# Mutational analysis of a minibinder against a polyketide cyclase/dehydrase

The target was a polyketide cyclase/dehydrase, possibly a single domain of the full protein. The binding site combined several loops with neighboring strands and one face of a helix. All structures and outcomes described here were computational predictions, and none came from a binding experiment.

Target sequence: MSSLHEVRHVSVSIARAPAEVYAFASNPENLPRWATGLAGTIANVGGAWIADSPAGRVTVRFVERNTLGVLDHEIVLASGATIHTPMRVVPNGSGSEVTLTLFRLEGVSDERFSEDARWVEKDLNALKRLLER

Starting binder, 92 residues: ESLLEQLRRAFRHVPRPVYAAVDEIERERDEAVARARMAELARSFLRFNGIPPELINLGSPGAYRALRDIMRGYMSGDRDRAERAVERLAEQ

Predicted structure:
């Protein structure tokens, strides 16, 4: 029986249609432009998306493109450990709401978890600025 | 800016993949493997933050213990423990 983890949903409103937001955010090549934890570029190597990160070389795996607004992805570390990041685009009036679900890791203090959430907020705001330019 | 100041700035904003990797490394039963993995992780983290990794002997047991204490301290909210451990890392 597994325990439940504390969760925060961090979101941003983007003044662009959901299809436009999805097309941009679902493209792995755009990820380093808004996800500040990745260095410079991402490359497709043998079907896998490989990026440099502060944790070293990582593989980024996105859910298959879909019409449901699902942008879930995983960061696979060199060790094989994975970090699952649920992410969604839904309509918000004539624009979009983008939500990322952040799970509290074991042993993380309230203060650290809040810092993690602020990091996510920073990234989502970068996505917003790129799309609304 | 001093090495210590650079390290303090870098470690205040450790991304989740980094401390998730540390958590996994601490589960490694082979001490030599754990030290090697921690050193590789630290090199990547420092390089990402513009700090030349060769300024620190990251393969040493002292560096391993300092890195562990940095992560445990910042994760648990014990900032003083973490900052003292950053000082020890700078001395490696």
């Amino acid at each position: 029986m597994s325990s439940l983890h504390e969760v925060r949903h961090v979101s941003v409103s983007i003044a662009r249609a959901p299809a436009e937001v999805y097309a941009f955010a679902s493209n792995p090549e755009n990820l380093p432009r808004w996800a500040t934890g990745l260095a410079g570029t991402i490359a497709n190597v043998g079907g896998a998306w490989i990026a440099d990160s502060p944790a070293g070389r990582v593989t980024v795996r996105f859910v298959e493109r879909n019409t449901l607004g699902v942008l879930d992805h995983e960061i696979v570390l060199a060790s094989g450990a994975t970090i699952h990041t649920p992410m969604r685009v839904v309509p918000n009036g004539s624009g979009s709401e983008v939500t990322l679900t952040l799970f509290r890791l074991e042993g993380v203090s309230d203060e650290r978890f809040s810092e993690d959430a602020r990091w996510v907020e920073k990234d989502l705001n970068a996505l917003k600025r790129l799309l609304e330019r | 800016e001093s090495l210590l100041e650079q390290l303090r700035r870098a470690f205040r904003h450790v991304p989740r993949p980094v401390y998730a990797a540390v958590d996994e490394i601490e589960r490694e039963r082979d001490e030599a493997v754990a030290r090697a993995r921690m050193a590789e992780l630290a090199r990547s983290f420092l390089r990402f933050n513009g700090i030349p990794p060769e300024l620190i002997n990251l393969g040493s047991p002292g560096a391993y213990r300092a890195l562990r204490d940095i992560m445990r301290g910042y994760m648990s909210g014990d900032r003083d423990r973490a900052e003292r451990a950053v000082e020890r890392l700078a001395e490696q």

In the starting model, the binder's second helix lay against target residues L77, A81, I83, L102 and L105 and reached R112 and D116 on the target helix. Its third helix covered the target's S53–A55 loop, and its fourth met target S109. All mutations were in the binder, and each mutant was built from the running best and compared with it.

1. S76Y ranked about the same as the starting design and was not kept. In the fourth helix, serine had only grazed target G107 and S109. Tyrosine packed against G107, and binder Y19 gained a hydrogen bond to target R112, but these additions brought no clear advantage.

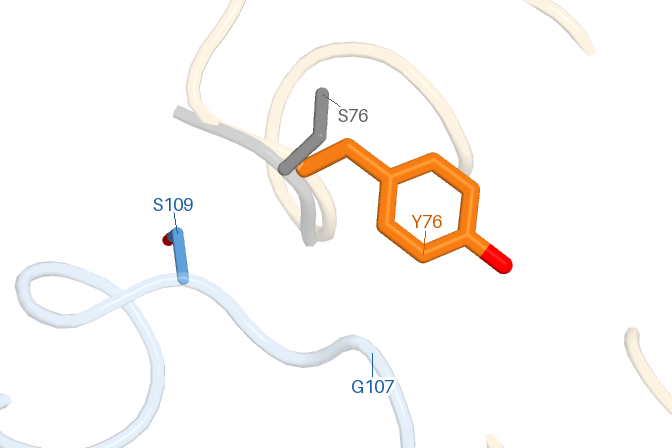
S76Y near target G107 and S109, with the old side chain in gray, the new one in orange and target residues in blue. The close-ups each come from a single predicted structure, whose polar contacts are dashed; the text follows the consensus of the predictions, so the two can differ.

2. H13F left predicted binding essentially unchanged and was set aside. The histidine, in a binder loop, lay at the fringe of target E115 and W119, while phenylalanine made no persistent contact. There was apparently little to lose here in this design.

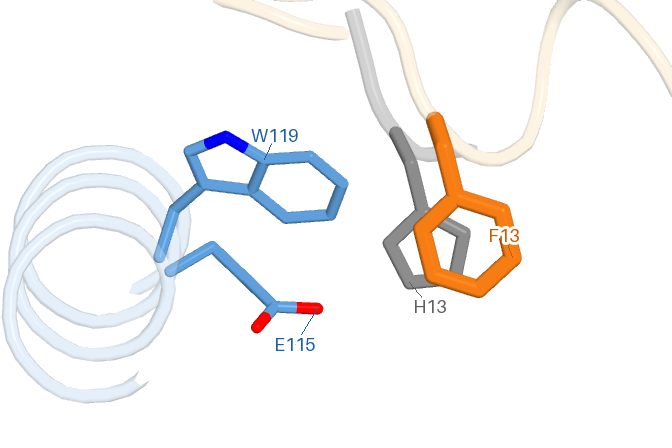
H13F beside target E115 and W119.

3. H13Y/R16Q/L41N ranked far worse and was discarded. The mutant could not be placed reliably on the target, so its contacts were unknown. Previously, R16 in the second helix had rested against target L102, L105 and D116 and hydrogen-bonded to the F103 backbone, while L41 in the third helix had covered target A55. Losing either the arginine's reach or the leucine's nonpolar surface could have contributed, but the mutations were not separated.

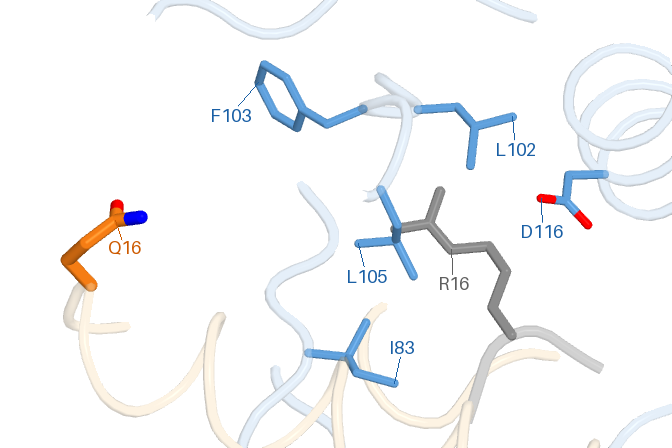
R16Q, overlaid on the earlier design's pose, with target I83, L102, F103, L105 and D116.

4. Y19E/S44L/F48L was predicted to weaken binding greatly, and the starting design remained the running best. No dependable binding geometry emerged. Glutamate put a negative charge where binder Y19 had hydrogen-bonded to target D116, which may have caused repulsion. The mutant also lost the ring that had met target A39, S53 and P54, and enlarged a serine lying close to the target's S53–G56 loop.

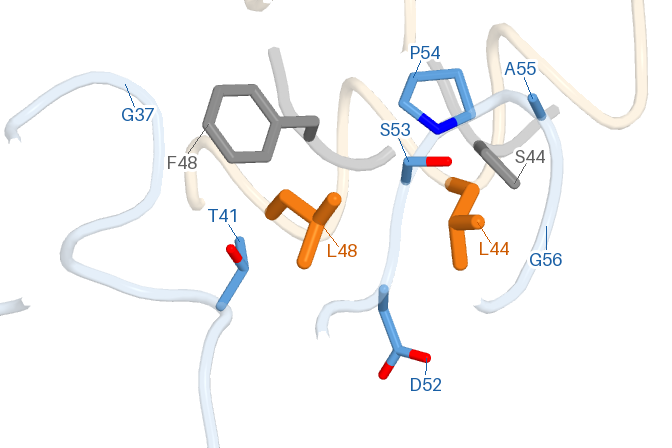
F48L and S44L with target G37, T41 and D52 through G56.

5. F48W ranked better and became the running best. From the third helix, tryptophan preserved the phenylalanine's contacts with target A39, S53 and P54 and extended them to G37 and L38. Binder E24 also gained contact with target S79. The larger ring system probably helped by spanning the two target loops more fully.

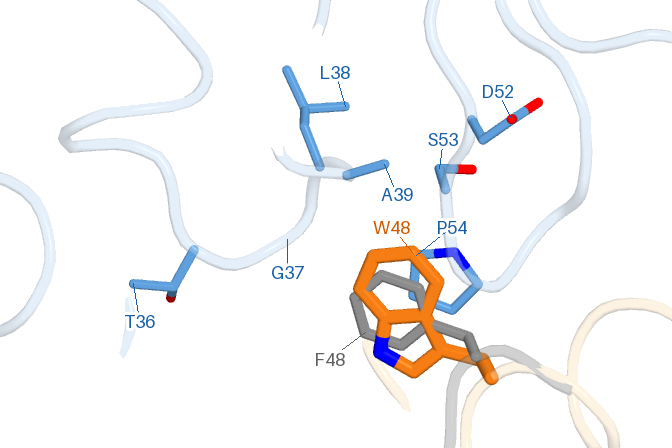
F48W with target T36 through A39 and D52 through P54.

6. R79Y was comparable to the running best by the score and was not adopted. In the fifth helix, the arginine's salt bridge with target E111 gave way to a hydrogen bond and packing with the same glutamate, apparently an even exchange.

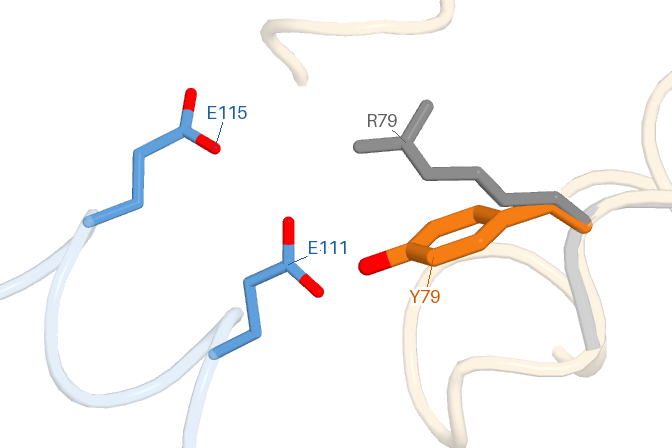
R79Y near target E111 and E115.

7. L41K was far inferior by the score and was rejected. Leucine had packed against target A55, whereas lysine hydrogen-bonded to its backbone, and binder E24 lost contact with target A81. The new bond probably could not repay the loss of nonpolar packing and the cost of partly shielding a charge from water.

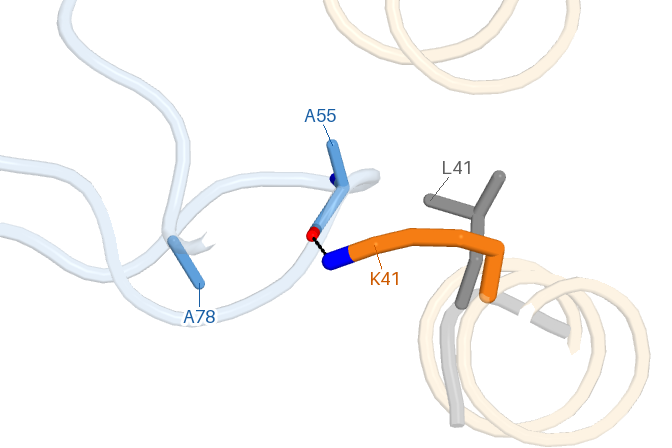
L41K with target A55 and A78.

8. M75I made no appreciable difference to the ranking, so methionine stayed. Both residues hydrogen-bonded to target S109 through the backbone of the fourth helix, which may explain the tolerance. Isoleucine added packing against target V108, while binder R16 lost its contact with target D116.

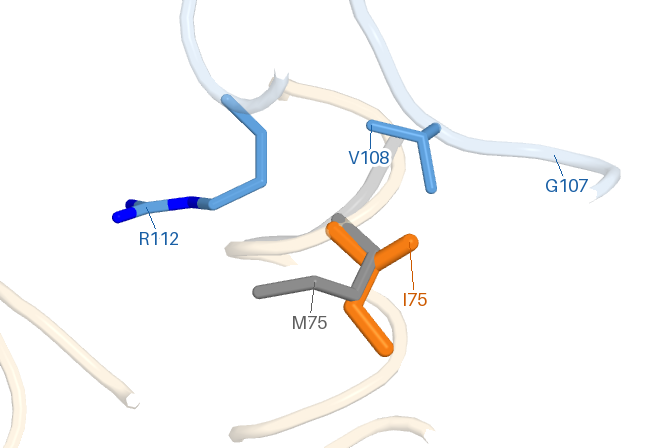
M75I beside target G107, V108 and R112.

9. V14P/S44A/W48F ranked worse and was dropped. Proline kept the binder loop's backbone hydrogen bond to target R112, and alanine, like serine, only skirted target P54–G56. Phenylalanine gave up the contacts with target G37 and L38, although binder F45 gained packing against P54. Because W48F reversed the favorable change in mutant 5, it was the likeliest cause.

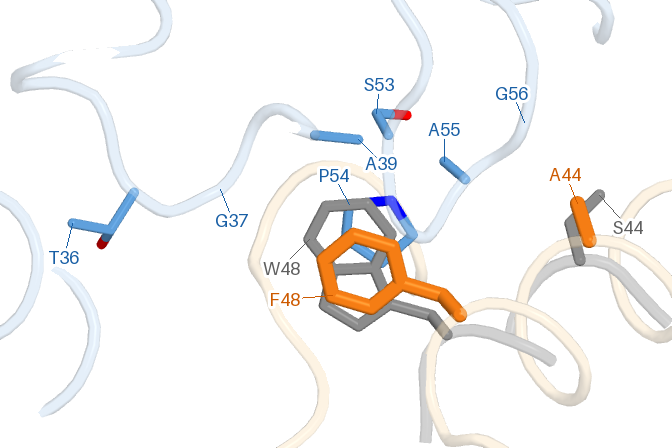
W48F and S44A with target G37, A39 and S53 through G56.

10. W48Y was predicted to weaken binding, and tryptophan was retained. Tyrosine still met target S53 and P54 but no longer packed against G37, L38 or A39. Together with the phenylalanine result, this suggested that a single aromatic ring covered the two loops less well than an indole.

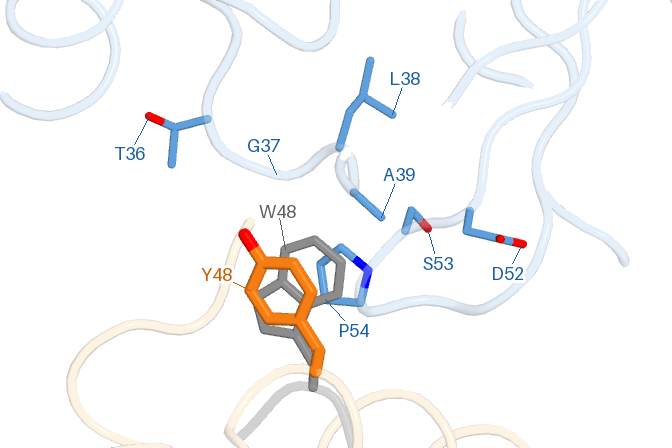
W48Y with target T36 through A39 and D52 through P54.

11. Y19Q was superior by the score and joined W48 in the running best. In the second helix, glutamine kept the hydrogen bond to target D116 and the contact with L105, but gave up the tyrosine's packing against V108, R112 and D116. Elsewhere, binder H13 gained a hydrogen bond to target W119, binder W48 reached target G40, and binder Y74 settled against target R112. Binder V14, E24 and W48 lost their links to target R112, S79 and L38, respectively. The slimmer neutral side chain may have satisfied D116 while letting the surrounding interface adjust.

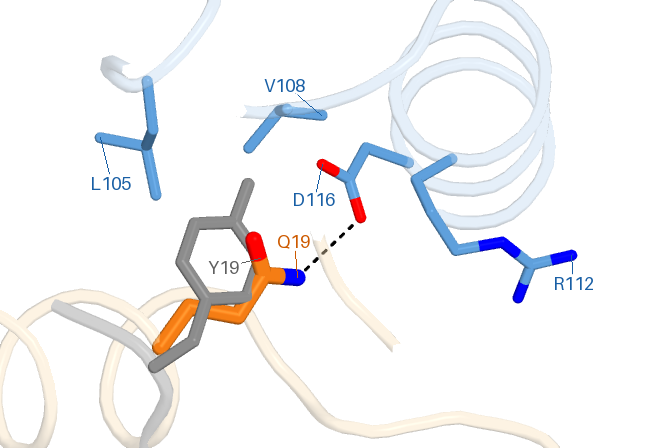
Y19Q among target L105, V108, R112 and D116.

12. S76A ranked level with the running best and was not taken forward. Alanine, like serine, made only glancing contact with target G107 and S109, suggesting that the hydroxyl contributed little.

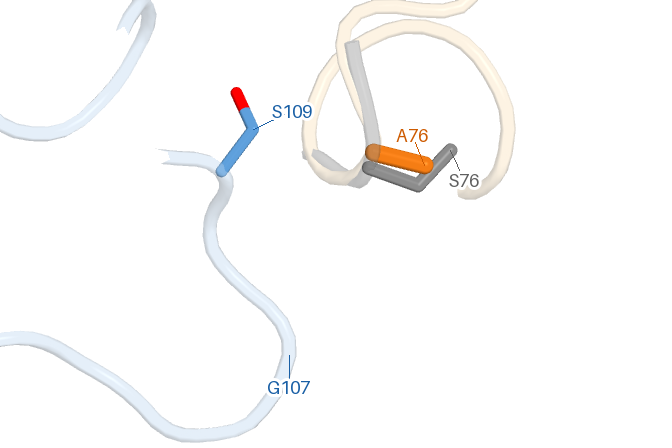
S76A near target G107 and S109.

13. R12E/V18L/L41Q was predicted to weaken binding sharply and was discarded. Position 12, in the first helix, stayed peripheral, shifting from target R112 toward E115. Binder V18 had fitted against target P54 and A55, but leucine merely brushed A55. Glutamine at position 41 kept contact with A55 and hydrogen-bonded to its backbone. Binder V14 and F45 gained contacts, yet binder R16 lost its bond to target F103, and binder P17 and Q19 lost packing against target I83 and L105. Altered size or polarity beside A55 may have unseated the second helix, though no single mutation could be blamed.

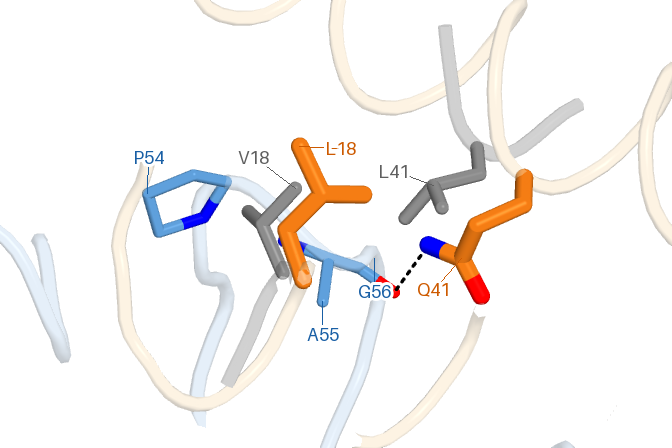
L41Q and V18L with target P54, A55 and G56.

14. F45D ranked far worse and was rejected. The phenylalanine, in the third helix, had formed a backbone-to-backbone hydrogen bond with target P54, and the mutant yielded no trustworthy pose. That bond alone did not explain the result, since aspartate has the same backbone. The ring may have supported the local structure in a way that a short, charged side chain could not.

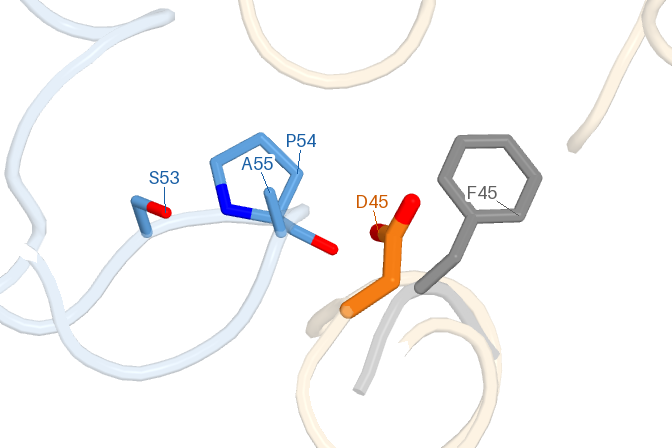
F45D, overlaid on the earlier design's pose, with target S53, P54 and A55.

15. P15A/D23L/S76A was predicted to strengthen binding, and all three mutations entered the running best. The loop proline had packed against target P54, whereas alanine only skimmed G37 and P54. In the second helix, D23 had made no stable target contact, and leucine came just within reach of target L105 and E106. Position 76 remained marginal. These contacts did not account for the gain. Since S76A alone had been neutral, a more flexible loop or the removal of a negative charge near target E106 were possible reasons.

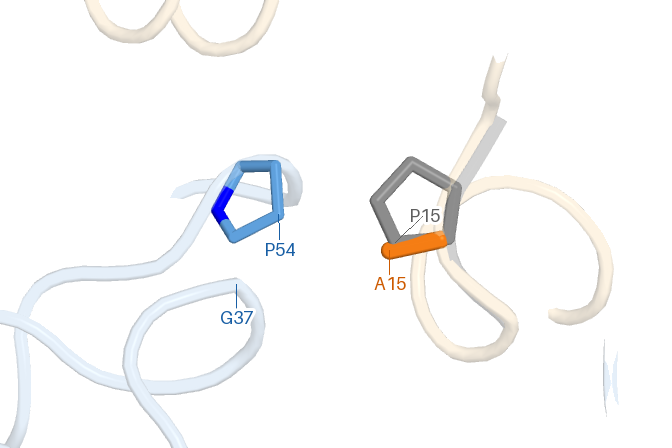
P15A near target G37 and P54.

16. Q19R/Y74N/A76S proved far inferior by the score and was not kept. Arginine formed a salt bridge with target D116 in place of the glutamine's hydrogen bond and its packing against L105. In the fourth helix, Y74N traded packing against target R112 for a backbone hydrogen bond, while position 76 changed little. The new polar interactions seemingly failed to compensate for lost packing at one or both sites.

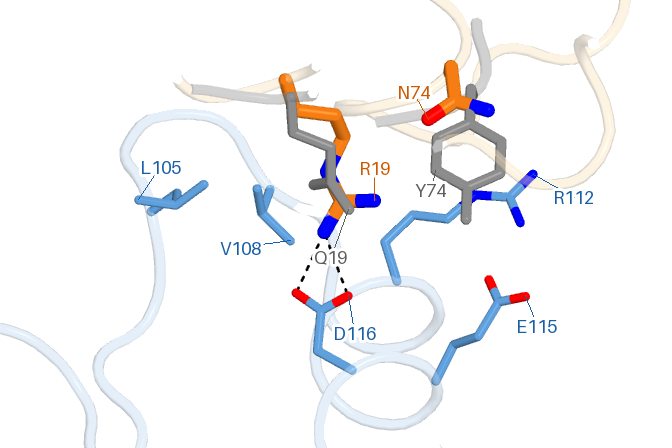
Q19R and Y74N with target L105, V108, R112, E115 and D116.

17. Q19R/R27S/S44N ranked far worse, leaving the running best unchanged. Arginine again paired with target D116 without packing against L105, and R27S removed a salt bridge from the second helix to target E106. Asparagine at position 44 pressed against target A55 and G56. Although binder E24 and W48 gained contacts, binder R16 lost its hold on target F103 and L105, and binder M75 left target V108. Q19R was shared with mutant 16 and may have crowded this region, but it was never tested alone.

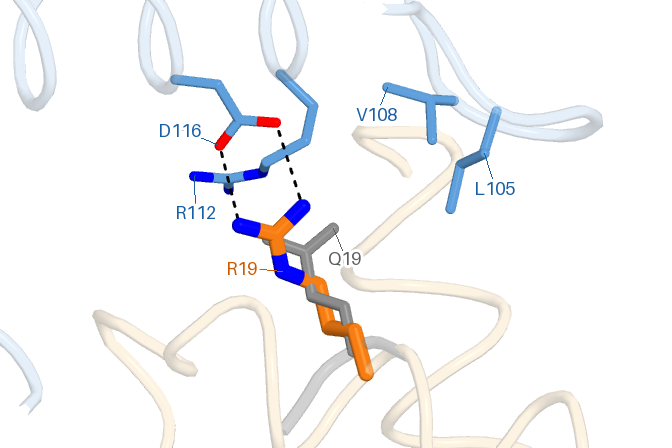
Q19R among target L105, V108, R112 and D116.

18. H13W had no clear effect on predicted binding and was not adopted. Histidine had both packed against and hydrogen-bonded to target W119. Tryptophan lay against E115 and W119 and bonded to D116 instead, while binder W48 regained target L38. The two side chains appeared to serve this edge of the site about equally well.

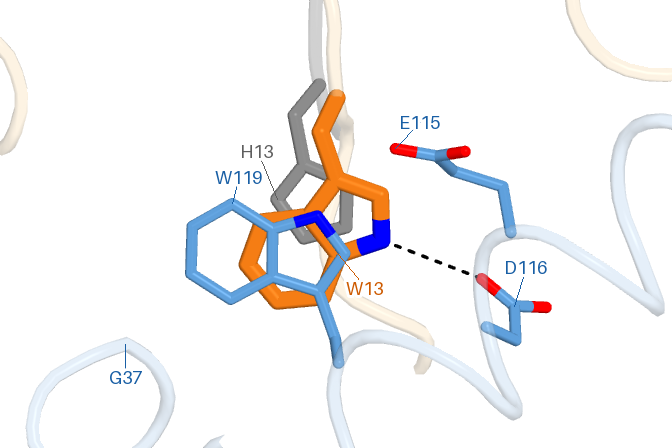
H13W with target G37, E115, D116 and W119.

The best design overall was mutant 15, which carried P15A/Y19Q/D23L/F48W/S76A. It ranked far better than the starting design, and its interface was predicted with confidence.

Final binder sequence: ESLLEQLRRAFRHVARPVQAAVLEIERERDEAVARARMAELARSFLRWNGIPPELINLGSPGAYRALRDIMRGYMAGDRDRAERAVERLAEQ

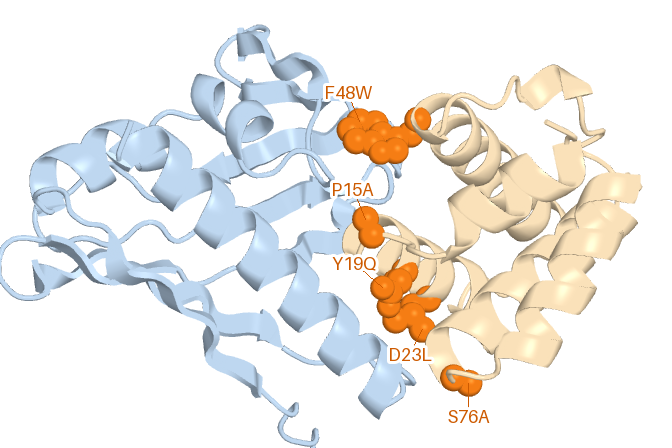
The final complex, with the target in pale blue, the binder in pale orange and side chains that differ from the start as orange spheres.

Taken together, the predictions favored a large aromatic side chain at binder position 48, where tryptophan bridged the target's G37–G40 and S53–P54 segments and outranked phenylalanine and tyrosine. At position 19 they favored glutamine, a neutral hydrogen-bond donor to target D116 that also touched L105. The better designs kept nonpolar V18, L41 and F45 around target P54 and A55, and R16 stretched along target L102 and L105 to the F103 backbone, although V18 and R16 were changed only in combination. Binder H13, R27, Y74 and M75 added contacts with target W119, E106, R112 and S109, respectively. A15, L23 and A76 were favored as a group, and the single substitutions tried at positions 13, 75, 76 and 79 made little difference.

The predictions argued against the charged residues tried at positions 41 and 45, smaller rings at 48 and, less certainly, a charge of either sign at 19. In the center of this interface, they generally favored preserving close packing over exchanging it for a new hydrogen bond or salt bridge.